Substitutions in a minibinder against the UEV domain of ubiquitin-conjugating enzyme E2 variant 3

The target was the UEV domain of human ubiquitin-conjugating enzyme E2 variant 3.

Target sequence: EFDCEGLRRLLGKYKFRDLTVEELRNVNVFFPHFKYSMDTYVFKDSSQKDLLNFTGTIPVMYQGNTYNIPIRFWILDSHPFAPPICFLKPTANMGILVGKHVDAQGRIYLPYLQNWSHPKSVIVGLIKEMIAKFQEELPMYSLS

Starting binder sequence: QKVPDYGVTPEMTKRQLRRQRRRVKRMLRYYQRRYRAGIDLLQNIENILIDKNYLRLIDFLRAQ

In silico complex, binder last:
Amino acid sequence: EFDCEGLRRLLGKYKFRDLTVEELRNVNVFFPHFKYSMDTYVFKDSSQKDLLNFTGTIPVMYQGNTYNIPIRFWILDSHPFAPPICFLKPTANMGILVGKHVDAQGRIYLPYLQNWSHPKSVIVGLIKEMIAKFQEELPMYSLS
Amino acid sequence: QKVPDYGVTPEMTKRQLRRQRRRVKRMLRYYQRRYRAGIDLLQNIENILIDKNYLRLIDFLRAQ
Repeated sequence: EFDCEGLRRLLGKYKFRDLTVEELRNVNVFFPHFKYSMDTYVFKDSSQKDLLNFTGTIPVMYQGNTYNIPIRFWILDSHPFAPPICFLKPTANMGILVGKHVDAQGRIYLPYLQNWSHPKSVIVGLIKEMIAKFQEELPMYSLS
Repeated sequence: QKVPDYGVTPEMTKRQLRRQRRRVKRMLRYYQRRYRAGIDLLQNIENILIDKNYLRLIDFLRAQ
């Protein structure tokens, strides 16, 4: 059961709280197993913000097999006017495959993120493009 | 005479191998179709959510 009231309270410093809660509710309808948390994000300049983040797997079909790729999304306090910051979340038995859309730290780069613009960009659409790009180039490998 | 004892011996006939490949191919096509239907759903949902965003934006601008 998605707790919109509790989430709204967690988002106290977010500039567009109602829009953000609604978006996360929509994501939860189609990805009900994503887990939400409030954690400190440290930026490259060492500044810090408490940001909502959620984690879960997305299904990627690669060469006839479906892989469940773990992703973490960080939602900025200016959402929906700024794109999420997206990372692979490898488990102990997985490694990152650096490529066009993923760097060595697991940060994900996509045209959808680079061209993010409200109201035409939504997280479900971002996930759709993420799935499409990872079908062409899988971002993770299994450690024996 | 190699009679299959259950299934599969190391030296399956060409006919048996062709039949197995067809079965696997059919199963793969079924799962690919289900996967594709999920992708099509995401596209439809994306379109709906974008429309909702535009309606909200219009309402916000009218309240100014």

Every complex described here was modelled, and every binding outcome is a prediction drawn from those models rather than a measurement.

Trial 1. With Y35F+Q43K, the design was expected to bind about as well as the start, which remained the incumbent. On binder helix 1, Y35 had rested against target V60, M61 and Q135, hydrogen bonding to Q135 and the backbone of P59 and M61. Phenylalanine lost those bonds but kept the packing and extended it to target P59 and I131. On helix 2, K43 replaced a hydrogen bond to target K128 with a pairing of like charges. Binder L28 also reached target G64, while binder R56 lost its salt bridge to target E22. Added packing may have offset the polar losses, but neither substitution was tested alone.

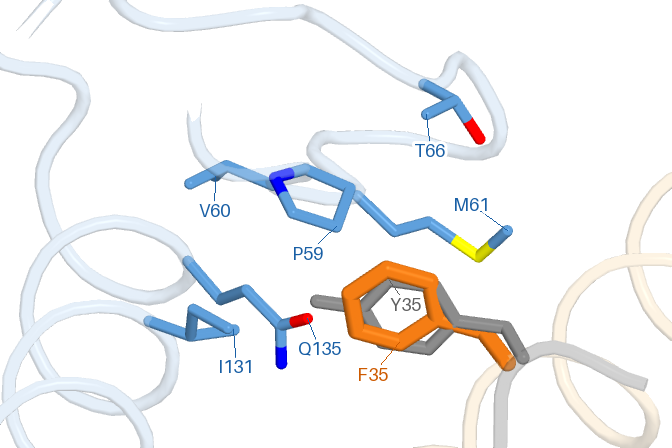
Y35F beside target P59, V60, M61 and Q135, with the old side chain in gray, the new one in orange and target residues in blue. Only one of the repeated predictions is pictured each time, with dashes for its possible hydrogen bonds; the text counts only contacts that most of the models share.

Trial 2. I50T was expected to give a far weaker binder and was dropped. The isoleucine, on helix 2, had lain against K120 and V122 in a target loop. With threonine, the binder could not be placed reliably. A smaller, more polar side chain probably covered the valine and the lysine's hydrocarbon stem poorly.

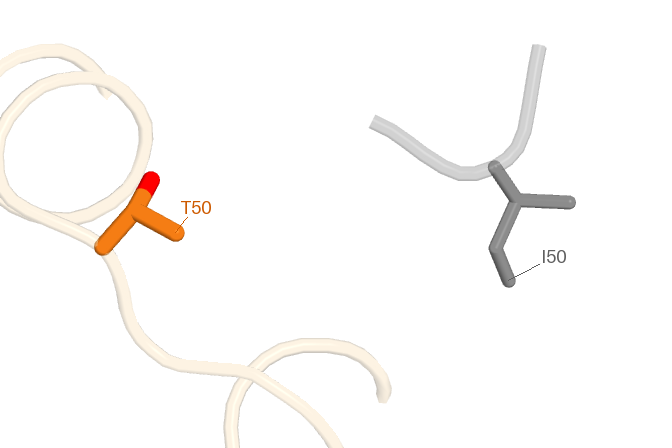
I50T, with the old binder laid onto the new pose and no target residue near enough to draw.

Trial 3. The Y35L variant was expected to be a much weaker binder, so the starting design stayed. The tyrosine's contacts with target P59, V60, M61 and Q135 gave way to an uncertain binding arrangement. Phenylalanine had been tolerated in trial 1 despite also lacking the hydroxyl, which suggests that the flat aromatic ring was what this helix 1 position needed.

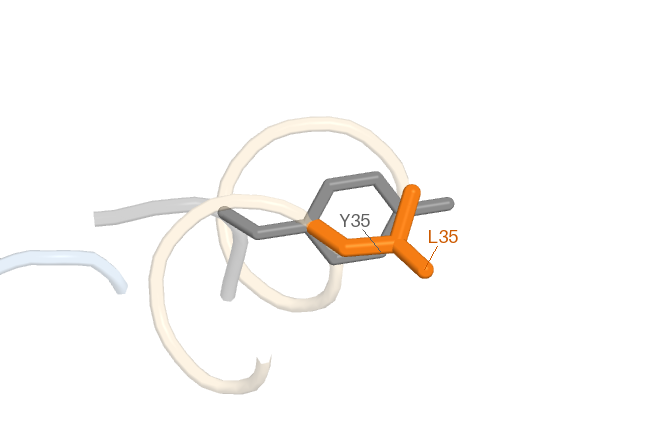
Y35L, with the old binder superposed on the new pose and no target residue within drawing range.

Trial 4. L42D was expected to make a stronger binder, and it became the incumbent. Leucine, early in helix 2, had touched target F31 and K128. Aspartate left F31, stayed against K128 and added a backbone hydrogen bond with it. The whole binder also shifted. Its loop residue D5 formed a salt bridge with target K120, and both D5 and binder Y54 packed against that lysine. Helix 1 loosened, as Q32 left target M61 and Y35 lost its contacts with target P59 and V60. The gain may have owed more to this repositioning than to the aspartate itself.

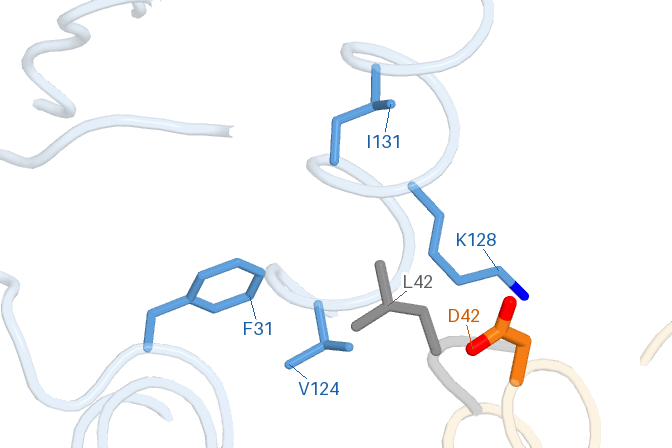
L42D with target F31, V124, K128 and I131.

Trial 5. Q43H, made on the L42D incumbent, was expected to yield a weaker binder and was not kept. Both glutamine and histidine only grazed target K128 from helix 2. Elsewhere, binder L49 and I50 gained packing with target F30 and V122, respectively, while binder R56 came away from target L19. These mixed changes did not clearly explain the decline.

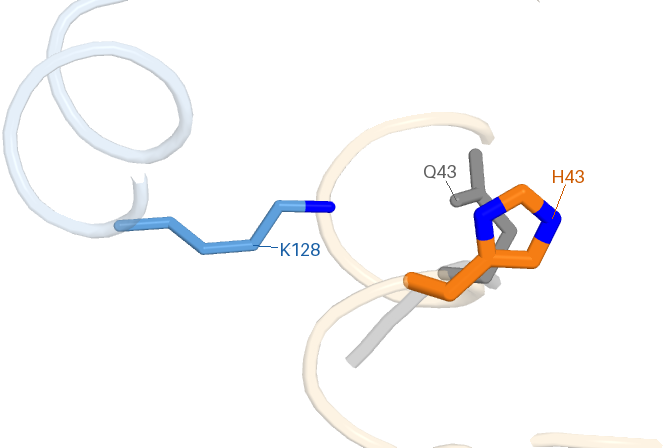
Q43H next to target K128.

Trial 6. L49A left the design expected to be neither a stronger nor a weaker binder, and the incumbent stood. This helix 2 leucine had touched target N26, V122 and V124, whereas alanine reached only V122. Binder D42, I45 and I50 picked up packing with target F30, V124 and V122, respectively, although binder D5 and Y54 stopped packing against target K120. Neighbouring residues seemed able to compensate for the shorter side chain.

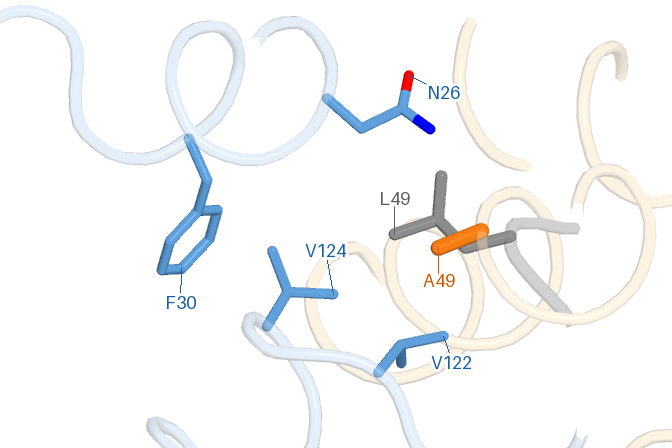
L49A among target N26, F30, V122 and V124.

Trial 7. The N53V design was expected to be a comparable binder and was not carried forward. From helix 2, asparagine had sat against target H118 and P119 and hydrogen bonded to the P119 backbone. Valine, whose side chain cannot form that bond, made only glancing contacts. The binder shifted, bringing its E46 against target K128 and giving its L49 a backbone hydrogen bond with target N26 and contact with V29. Some packing with target V124 and K120 was lost. The exchanges apparently balanced.

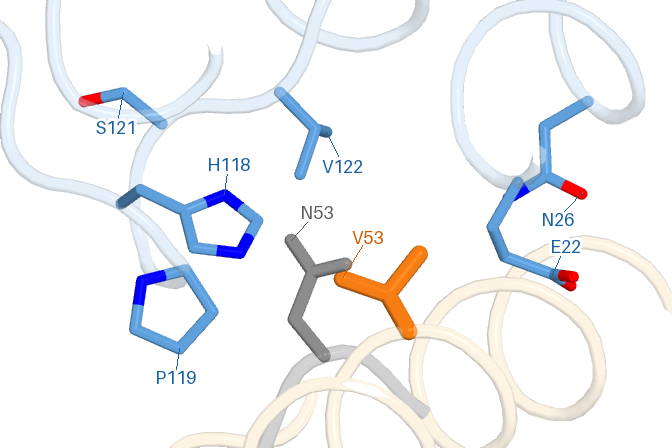
N53V with target E22, N26, H118, P119 and V122.

Trial 8. Y54E was expected to produce a far weaker binder, and the incumbent was retained. The tyrosine, on helix 2, had covered target P119 and K120, but the glutamate variant had no dependable placement on the target. Although glutamate could in principle pair with the lysine, it lacks the broad face that an aromatic ring offers a proline, and that loss probably mattered more.

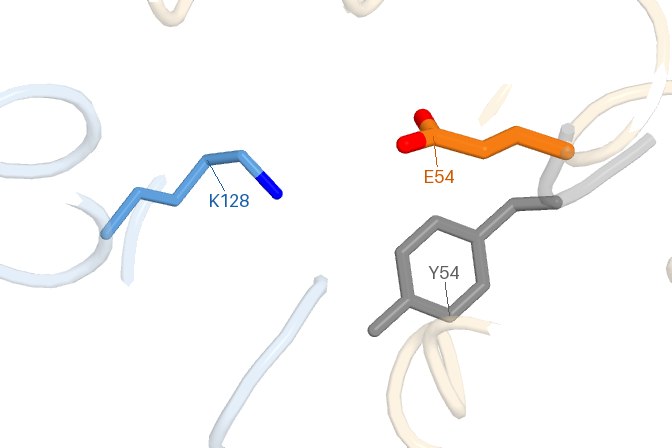
Y54E, with the old binder laid onto the new pose and target K128 drawn.

Trial 9. With Y54I, the design was expected to be a weaker binder and was set aside. Isoleucine still touched target P119 but no longer reached K120. The salt bridge from binder D5 to K120 also disappeared, as did the contact of binder L57 with P119. Taken with trial 8, this suggested that a nonpolar side chain preserved part of the interaction, while the larger ring served both target residues.

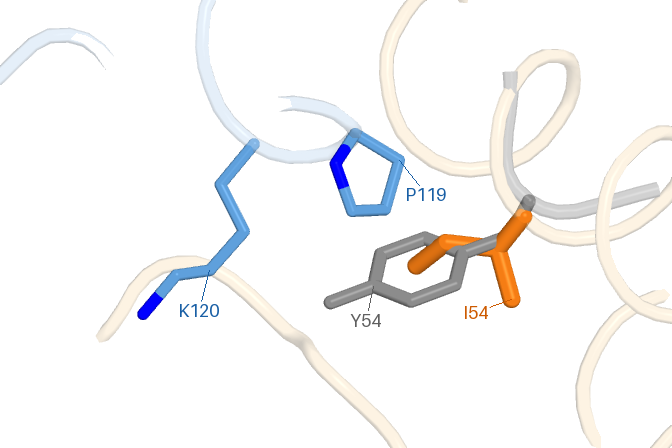
Y54I beside target P119 and K120.

Trial 10. R56H was expected to leave a much weaker binder and was discarded. Arginine, farther along helix 2, had packed against target L19 and E22 and formed a salt bridge with E22, despite the nearby positive charge of target R25. With histidine, the modelled complex became unreliable. Trial 1 had lost the same salt bridge without an overall penalty, so histidine's shorter reach and different shape may have mattered more than the missing charge pair.

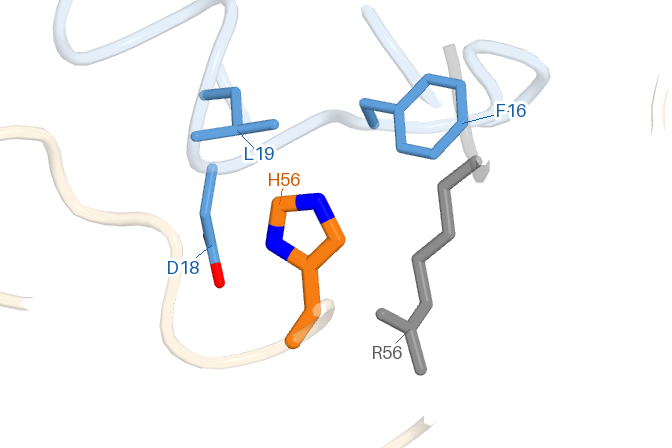
R56H, with the old binder overlaid on the new pose and target F16, D18 and L19 drawn.

Trial 11. I45F was expected to give a stronger binder, making L42D+I45F the incumbent. In the previous incumbent, this helix 2 isoleucine had touched only target F30. Phenylalanine spread across target N26, V29, F30 and V124, while binder R56 lost its packing with target E22. The larger ring probably filled this mostly hydrophobic patch on the target's helices more completely.

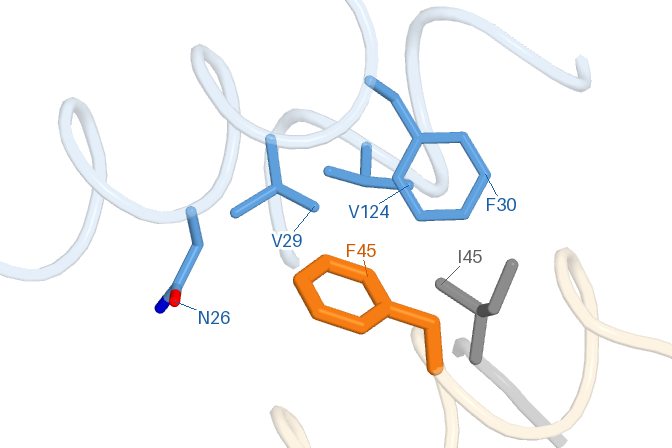
I45F with target N26, V29, F30 and V124.

Trial 12. After D42W, the design was expected to be a stronger binder and took over as incumbent. Aspartate had by then been only brushing target F30 and K128. Tryptophan lay against target F30, F31, I127, K128 and I131 and hydrogen bonded to the backbone of V124. An indole combines a wide nonpolar surface with a hydrogen bond donor, and both plausibly suited a site that aspartate had left largely unused.

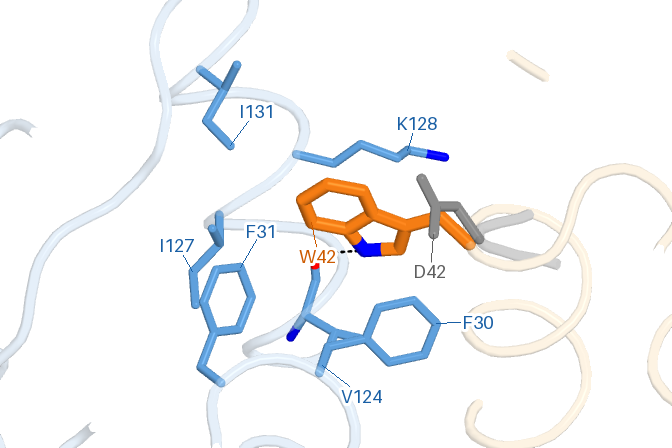
D42W among target F30, F31, V124, I127, K128 and I131.

Trial 13. L41P+W42L was expected to make a slightly stronger binder, and both substitutions entered the incumbent. Binder L41 had hardly reached target F30, whereas proline packed against it. The restored L42 kept target F30 and K128 but gave up the tryptophan's other contacts, and binder R56 lost its salt bridge to target E22. Proline is often accommodated near the start of a helix and may have steadied helix 2. The contacts alone did not explain the small gain, and neither substitution could be credited separately.

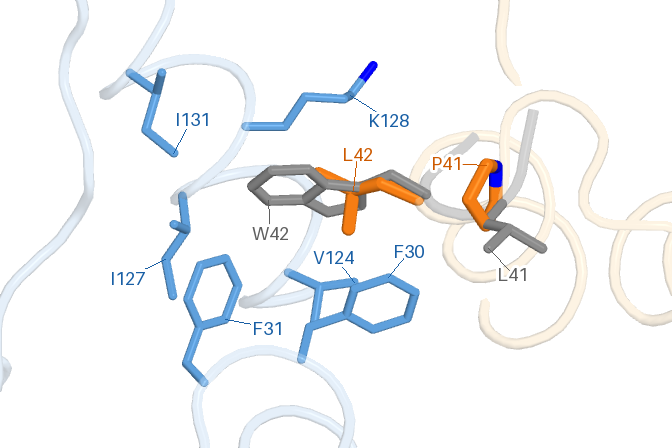
L41P+W42L with target F30, F31, V124, I127, K128 and I131.

Trial 14. The D51S variant was expected to be about as strong a binder as the incumbent, which was kept. Neither side chain made a lasting contact with the target from this helix 2 position. The salt bridge between binder R56 and target E22 returned without evident benefit.

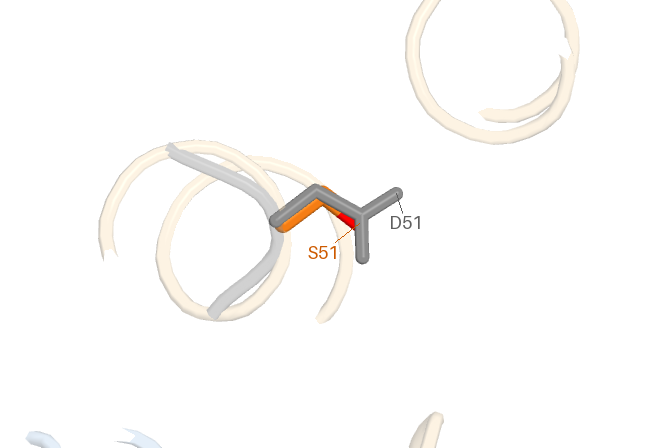
D51S, with no target residue close enough to be drawn.

The best design overall came from trial 13 and was expected to be a far stronger binder than the start, with a confidently predicted interface. Because position 42 had returned to leucine, it differed from the start only by L41P+I45F.

Final binder sequence: QKVPDYGVTPEMTKRQLRRQRRRVKRMLRYYQRRYRAGIDPLQNFENILIDKNYLRLIDFLRAQ

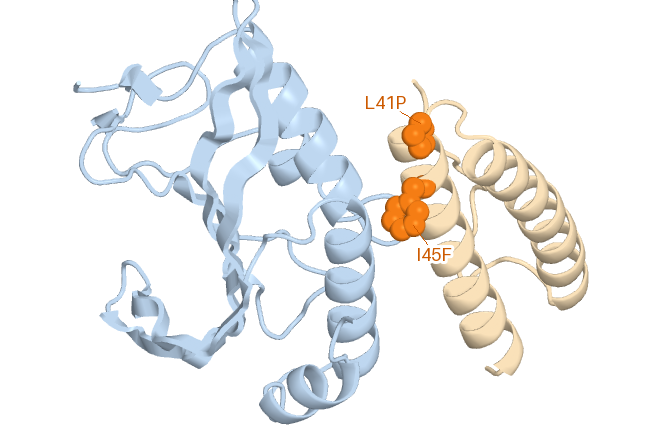
The whole final complex, with the target in pale blue, the binder in pale orange and side chains that differ from the start as orange spheres.

The predictions favored a binder helix spanning two target regions: the helical surface around F30, V124 and K128, and the loop from H118 to V122. At the first, they favored an aromatic ring at binder position 45. Position 42 depended on context: tryptophan outdid aspartate, yet leucine paired with P41 did slightly better still. Binder Q43 and E46 supplied polar partners for target K128, although E46 was never varied. At the loop, the predictions favored hydrophobic I50 and aromatic Y54 on the binder, with its D5 pairing with target K120. They also favored keeping a ring at binder position 35, which ended up against target F30, and the long R56 beside target L19. Binder positions 49, 51 and 53 tolerated the substitutions tried. The changes to avoid were I50T, Y35L, Y54E and R56H and, less severely, Y54I and Q43H.